Substitutions in a minibinder against a molluscan tektin

A leucine flanked by lysines lay in the middle of the helical site examined here on tektin from Mollusca, placing a hydrophobic surface beside long, positively charged side chains. The binder was a 63-residue miniprotein. All structures and effects on binding described here came from computational prediction, not from experiment.

Target sequence: MWCQFNTVNNSFNSRIRETTDTRNKMQAHLQKILQEIFDTEKSIDLLRKAIQKKEGPMKVAQTRLEERNYRVNVELCNDPAMKVLQREVTEIRESVKVLHDKLRNAEAALARLVKTRSTLENDINVKENSLQIDSKFCMGMRKSFPMEPNIGPIFQMPLDI

Starting binder sequence: GVSEAKKDRFQILFIIFIVLVPDGEEAEEKIEFFMEVLENPDNDEDIEEYLEELEEIVEELAS

Computed backbone of the complex, before any changes:
Amino acid sequence: MWCQFNTVNNSFNSRIRETTDTRNKMQAHLQKILQEIFDTEKSIDLLRKAIQKKEGPMKVAQTRLEERNYRVNVELCNDPAMKVLQREVTEIRESVKVLHDKLRNAEAALARLVKTRSTLENDINVKENSLQIDSKFCMGMRKSFPMEPNIGPIFQMPLDI
Amino acid sequence: GVSEAKKDRFQILFIIFIVLVPDGEEAEEKIEFFMEVLENPDNDEDIEEYLEELEEIVEELAS
């Protein structure tokens, strides 16, 4: 009886330890995912604000370019002021394009992080339920067998055989 | 170590900084500094050290 109790108790304690370690690793991973979500949401907010800040200057540069085009003859097409406006519009357009590309990628990354968060939360809940069941079983066994599992009888191992 | 996510975030902040910062000598000095951080292959420590500074600068520019 004592040897079978000790064997079963050690198996449950080993499983509880293994499940706890796995749950703790998942919880650490979840904390990293939550931080990445927070940081990604901040980046998305900043990207959107930057895009909005460029809308005003882009409209102004485009209006100035259109006004010069209405007044342009061949000589004004080579005007240094026109070339500066064309470069400015091009630079703003490329900057806004880069921001939009980064925003799209950040939004996709956020979607993946949210999905990973949900999977981890579910898996952690499963591990916690398993621990609750195993812990209640081990406590019931200890009450039925009043011997300390970690202090087994010293005389249990005869070496004469 | 520094995650790829932190490196990606630094790159995003740097791009926003370049787009929003007014032209000037101070701006060019900061652009060169942050670009050197990004170009260093062993940049984990520098990313950790300067990420909050860059974020604060970008938040002010975007406000």
């Amino acid at each position: 009886m004592w040897c079978q109790f000790n064997t079963v108790n050690n198996s449950f304690n080993s499983r509880i330890r293994e499940t706890t370690d796995t749950r703790n690793k998942m919880q650490a991973h979840l904390q990293k995912i939550l931080q990445e979500i927070f940081d990604t949401e901040k980046s998305i907010d900043l990207l959107r604000k930057a895009i909005q800040k460029k809308e005003g200057p882009m409209k102004v540069a485009q209006t100035r370019l259109e006004e010069r085009n209405y007044r342009v003859n061949v000589e004004l097409c080579n005007d240094p002021a026109m070339k500066v406006l064309q470069r400015e519009v091009t630079e703003i357009r490329e900057s806004v394009k880069v921001l939009h590309d980064k925003l799209r990628n950040a939004e996709a990354a956020l979607a993946r992080l949210v999905k990973t968060r949900s999977t981890l939360e579910n898996d952690i809940n499963v591990k916690e339920n398993s621990l609750q069941i195993d812990s209640k079983f081990c406590m019931g066994m200890r009450k039925s067998f009043p011997m300390e599992p970690n202090i087994g009888p010293i005389f249990q191992m005869p070496l004469d055989i | 170590g520094v995650s790829e996510a932190k490196k990606d975030r630094f790159q995003i902040l740097f791009i926003i900084f370049i787009v929003l910062v007014p032209d000037g000598e101070e701006a060019e000095e900061k652009i060169e500094f942050f670009m050197e951080v990004l170009e260093n292959p062993d940049n984990d420590e520098d990313i950790e050290e300067y990420l909050e500074e860059l974020e604060e600068i970008v938040e002010e520019l975007a406000s």

In the starting model, the binder's first helix laid Ile12, Ile16 and Leu20 along a target stripe that included Leu46, Leu47 and Ala50, while its third helix approached Lys42 and Leu46. Each variant was compared with the parent, the best design up to that point. Substitutions always refer to the binder.

L20V with S63Y was predicted to diminish binding greatly. In the parent, Leu20 rested on the target's Ala50 and Lys53, and the C-terminal Ser63 made a backbone hydrogen bond to Lys53. Valine's shorter reach or tyrosine's bulk may have disturbed this region, but the variant could not be placed reliably.

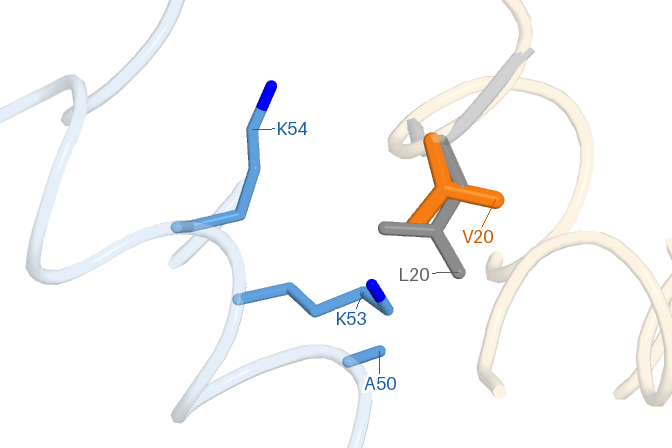
L20V overlaid on the parent's pose near target Ala50, Lys53 and Lys54, with the old side chain gray, the new one orange and target residues blue. Here and below, any dashes link polar atoms that lie close in one sampled model; a bond that most other predictions lack is treated as absent in the text.

The pair E59R and L61A brought a large predicted drop in binding. Glu59, on the third helix, had formed a salt bridge with the target's Lys42 and leaned on Leu46. Arginine lost both contacts and set a positive charge near the lysine, a plausible cost that Ala61's new backbone hydrogen bond to target Lys53 did not offset.

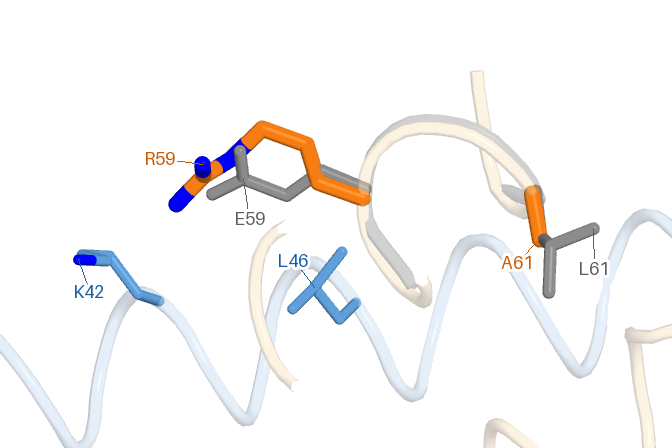
E59R and L61A, with target Lys42 and Leu46.

R9M and L20F together were also predicted to diminish binding sharply. Methionine could not reproduce the salt bridge from Arg9 to the target's Asp39, and phenylalanine may have been too large for Leu20's place against Ala50. With no dependable model of the complex, both explanations remained tentative.

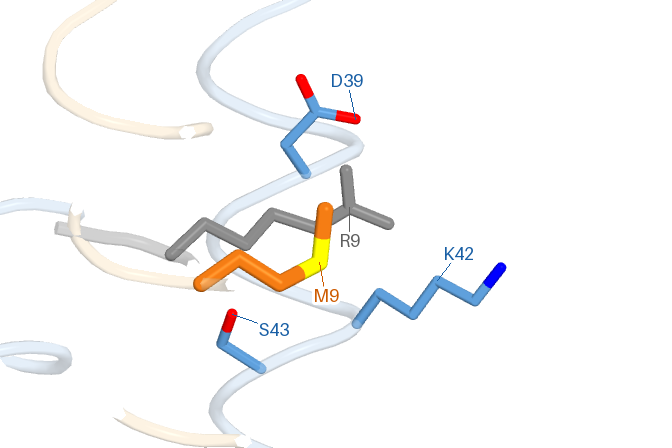
R9M, with target Asp39, Lys42 and Ser43.

For L20I with E55M, predicted binding fell steeply. Ile20 still met the target's Ala50 but no longer Lys53, which also lost its hydrogen bond to the binder's Ser63. Met55 lay against target Lys42 without the salt bridge that Glu55 had supplied. Either the altered branching or the missing charge could have mattered.

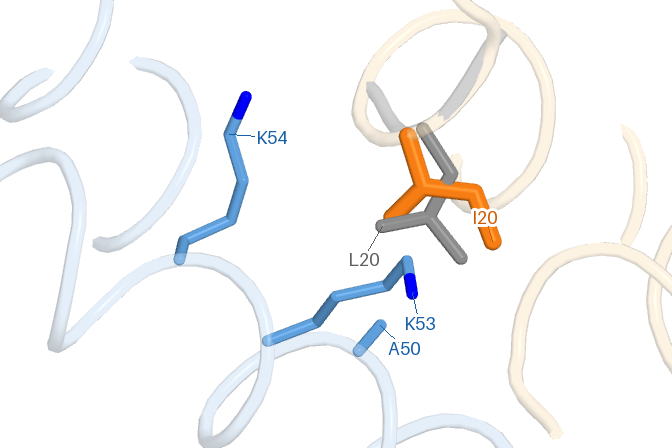
L20I, with target Ala50, Lys53 and Lys54.

Combining R9E with L13Y was predicted to diminish binding severely. The charge reversal replaced the partner of target Asp39 with a potentially repelling acid, while tyrosine added bulk where Leu13 had only grazed target Leu46. No trustworthy arrangement emerged to show which was responsible.

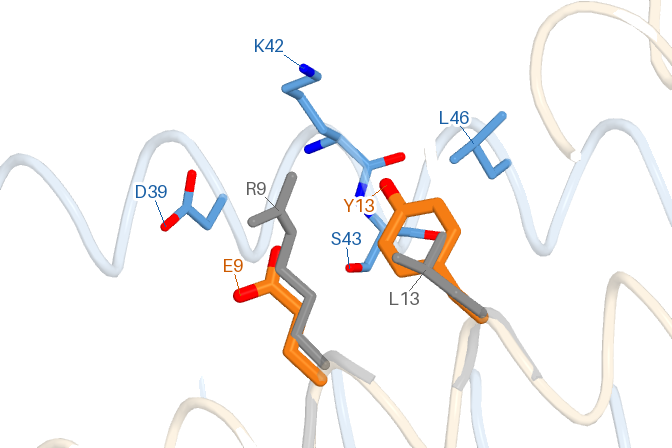
R9E and L13Y overlaid on the parent's pose, with target Asp39, Lys42, Ser43 and Leu46.

V21A with A62L was predicted to diminish binding, though less drastically. Loop position 21 had no lasting contact with the target before or after. Leu62 pressed against the target's Leu46, Lys49 and Ala50, a patch that alanine had hardly reached, but the binder's Val58 and Glu59 left Leu46 and Ser63 lost its hydrogen bond. The larger side chain may have wedged the third helix away.

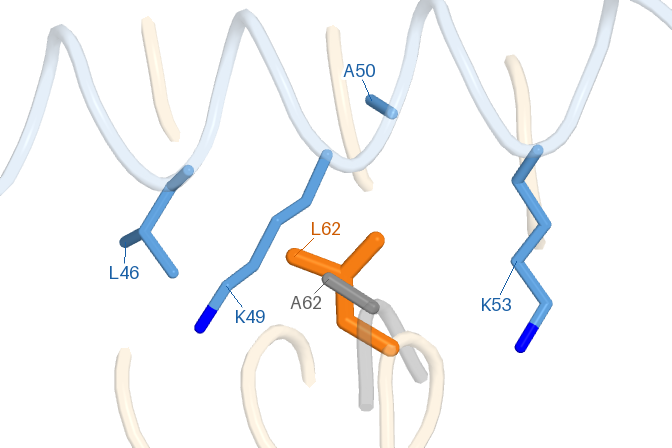
A62L, with target Leu46, Lys49, Ala50 and Lys53.

L13F and E59R lowered predicted binding substantially. They introduced an aromatic ring at the fringe of target Leu46 and again removed an acidic partner of Lys42. The model could not position this variant with confidence, so its new contacts were unknown.

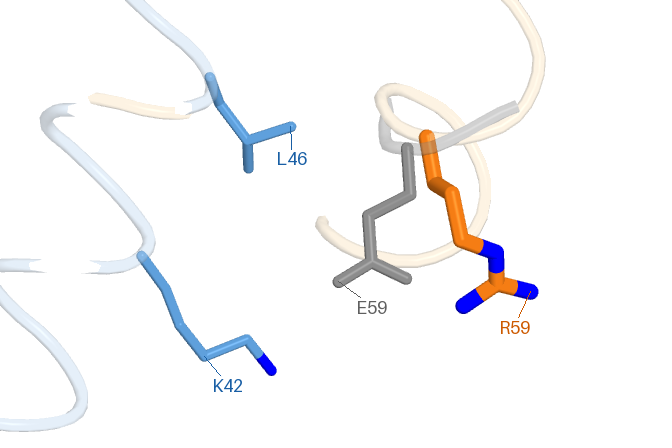
E59R overlaid on the parent's pose, with target Lys42 and Leu46.

A large loss of binding was likewise predicted for E55H with L61E. His55 only brushed the target's Lys42 and Leu46, and the salt bridge from the binder's Glu59 disappeared along with that from Glu55. Glu61 gained a backbone hydrogen bond to target Lys53, apparently a poor exchange for leaving Lys42 without its acidic partners.

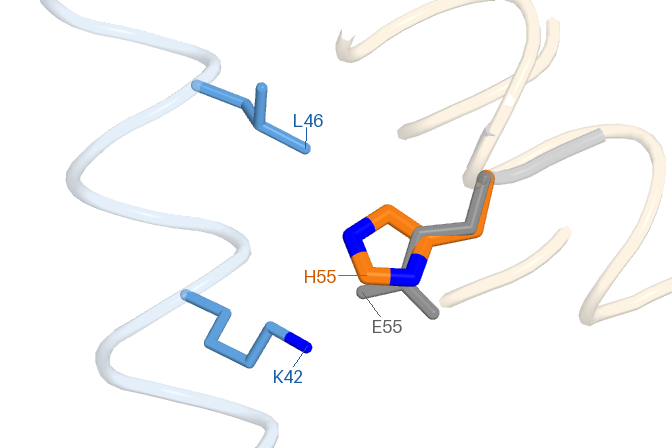
E55H, with target Lys42 and Leu46.

I16W with A62T was predicted to diminish binding heavily, and yielded no reliable complex. Ile16 had sat on the target's Leu46 and Leu47 at the heart of the interface, where tryptophan probably lacked room. Threonine was a smaller change at a peripheral position, although its share could not be separated.

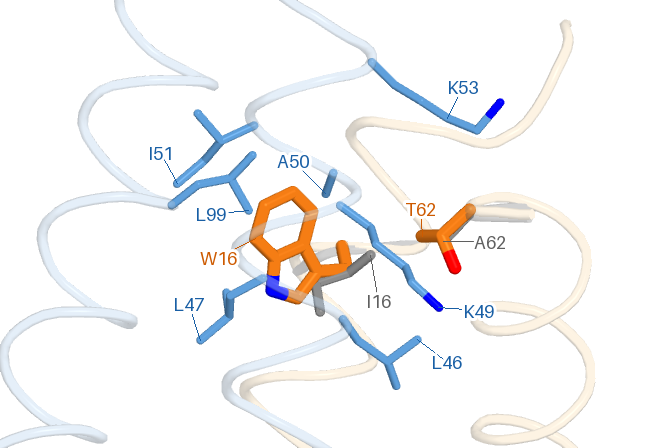
I16W and A62T overlaid on the parent's pose, with target residues including Leu46, Leu47, Ala50 and Leu99.

I15S with V19A was predicted to boost binding, and this variant became the parent. Ile15 had packed against the target's Val98 and Lys102, which serine touched only lightly. Ala19 kept valine's backbone hydrogen bond to target Lys54 and its contact with Leu99, but gave up packing on Lys54 and Ser95. The binder's Glu55 also gained packing against Lys42. Smaller side chains may have let the binder settle better, though the contacts did not clearly explain the gain.

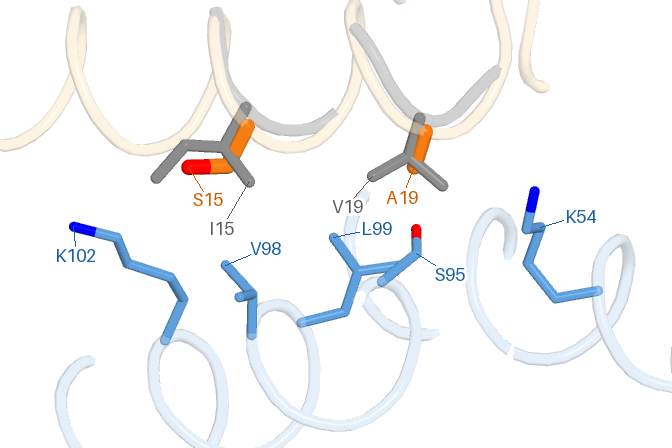
V19A and I15S, with target Lys54, Ser95, Val98, Leu99 and Lys102.

L13I and S63Q left predicted binding essentially unchanged, and the parent was kept. Ile13 remained marginal, skimming the target's Ser43 and Leu46, while the binder's Ile12 lost its packing on Ser43. Gln63 preserved the hydrogen bond to target Lys53, as might be expected of a bond made through the backbone.

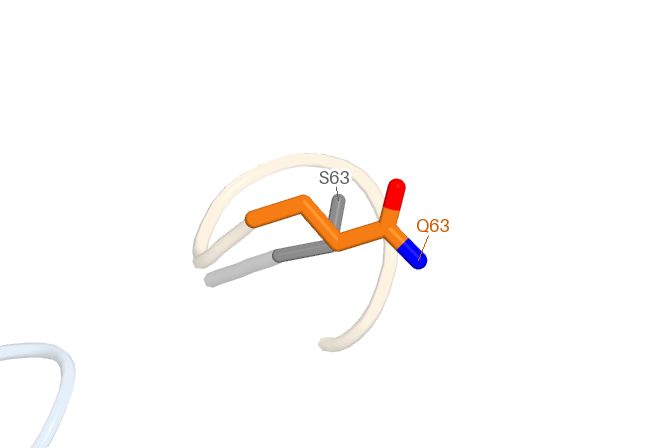
S63Q, with no target residue near enough to be drawn.

A19S with L61E was predicted to diminish binding. Ser19 retained alanine's contacts with the target's Lys54 and Leu99, Glu61 again made a backbone hydrogen bond to Lys53, and the binder's N-terminal end gained packing. The contacts therefore did not account for the loss. A hydroxyl beside Leu99 may have been unfavorable, or Leu61 may have supported the binder's own fold.

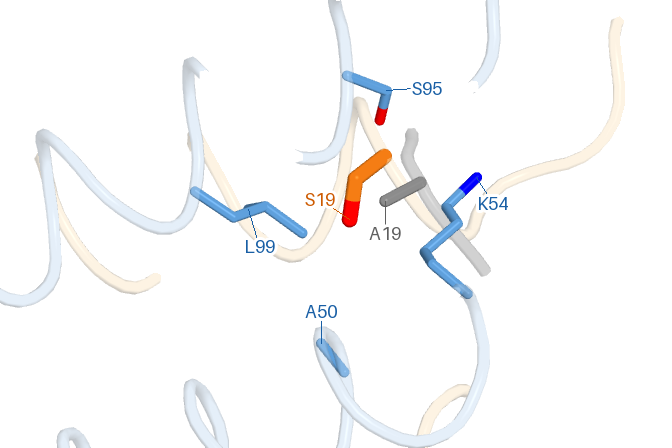
A19S, with target Ala50, Lys54, Ser95 and Leu99.

Predicted binding also declined with E55S and E59D. Ser55 made no sustained contact, and Asp59 retained only a faint touch on target Leu46, so the salt bridges to Lys42 were gone. Aspartate kept the charge but was apparently too short here. New packing by the binder's Val2 and Ala5 did not compensate.

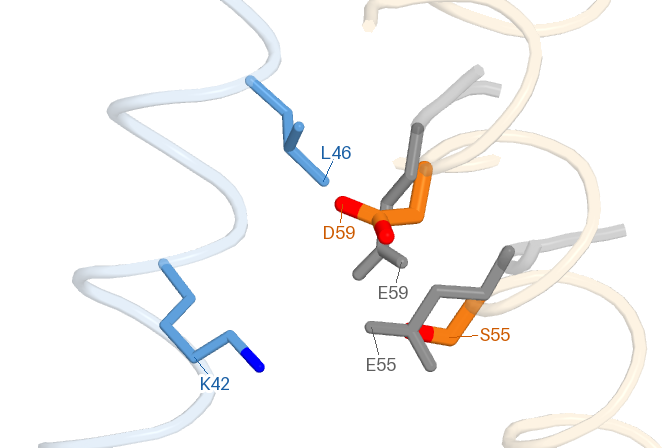
E59D and E55S, with target Lys42 and Leu46.

E59K with A62T had no appreciable effect on predicted binding, and was not carried forward. Lys59 put a like charge near the target's Lys42 but still packed on Leu46, and Thr62 gained contact with Ala50. The binder's Glu55 lost its packing on Lys42 but kept its salt bridge. Repulsion alone thus seemed insufficient to explain the E59R variants. Retained packing on Leu46, help from threonine or the different parent could have made the difference.

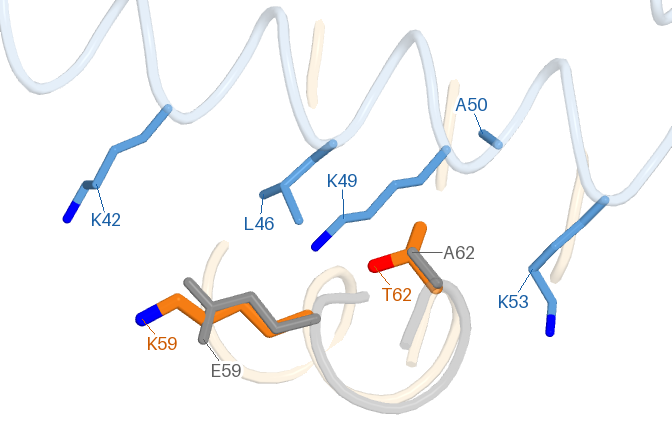
A62T and E59K, with target Lys42, Leu46, Lys49, Ala50 and Lys53.

Q11Y and V58K were predicted to diminish binding greatly, leaving the binder's placement uncertain. Gln11 had scarcely reached the target's Lys102, whereas Val58 had covered Leu46. A lysine on that hydrophobic spot, close to the target's own lysines, seemed the likelier cause.

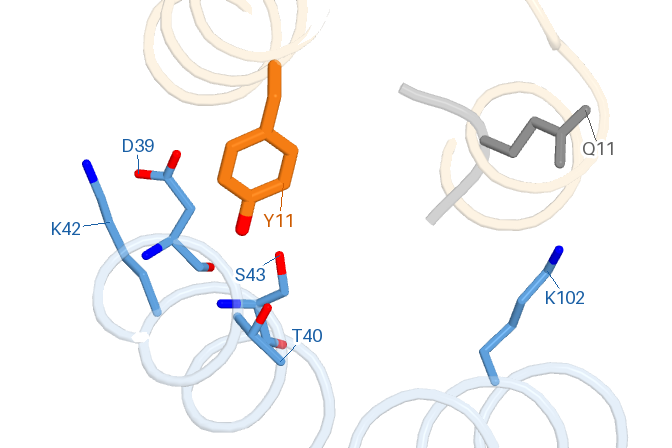
Q11Y overlaid on the parent's pose, with target Asp39, Thr40, Lys42, Ser43 and Lys102.

A5H with E25R was predicted to boost binding, and both substitutions were retained. Ala5 had been in only slight contact with the target's Glu36, whereas histidine packed against it and hydrogen-bonded to Asp39, suiting this acidic end of the site. Position 25, on the second helix, had no persistent target contact in either form. His5 offered the more direct explanation, although an indirect effect of Arg25 was not excluded.

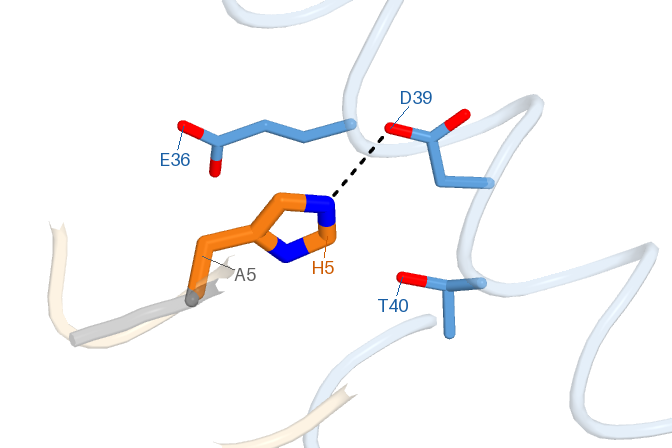
A5H, with target Glu36, Asp39 and Thr40.

This variant was the best overall. It carried A5H, I15S, V19A and E25R, had a confidently modelled interface, and was predicted to bind better than the starting design.

Final binder sequence: GVSEHKKDRFQILFSIFIALVPDGREAEEKIEFFMEVLENPDNDEDIEEYLEELEEIVEELAS

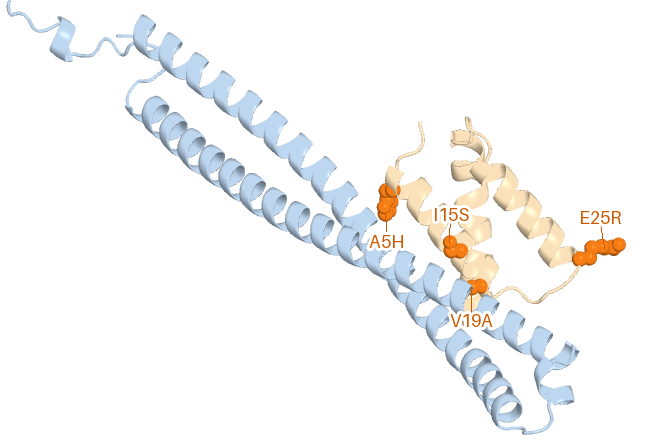
The final complex, with the target pale blue, the binder pale orange and the side chains that differ from the start as orange spheres.

Because substitutions came in pairs, individual preferences remained inferences. The predictions favored an aliphatic core, with the binder's Ile12, Ile16, Leu20 and Val58 covering the target's Leu46, Leu47 and Ala50. They favored small residues at binder positions 15 and 19, facing target Lys102 and Leu99, and hydrogen-bond donors, His5 and Arg9, at the target's Glu36 and Asp39. Glutamates at binder positions 55 and 59 suited target Lys42, with 59 the more negotiable, while backbone hydrogen bonds from positions 19 and 63 engaged Lys54 and Lys53. The changes to avoid, on these predictions, were aromatic bulk in the core, lysine at 58, leucine at 62, and replacement of the binder's Arg9, Leu20, Glu55 or Leu61.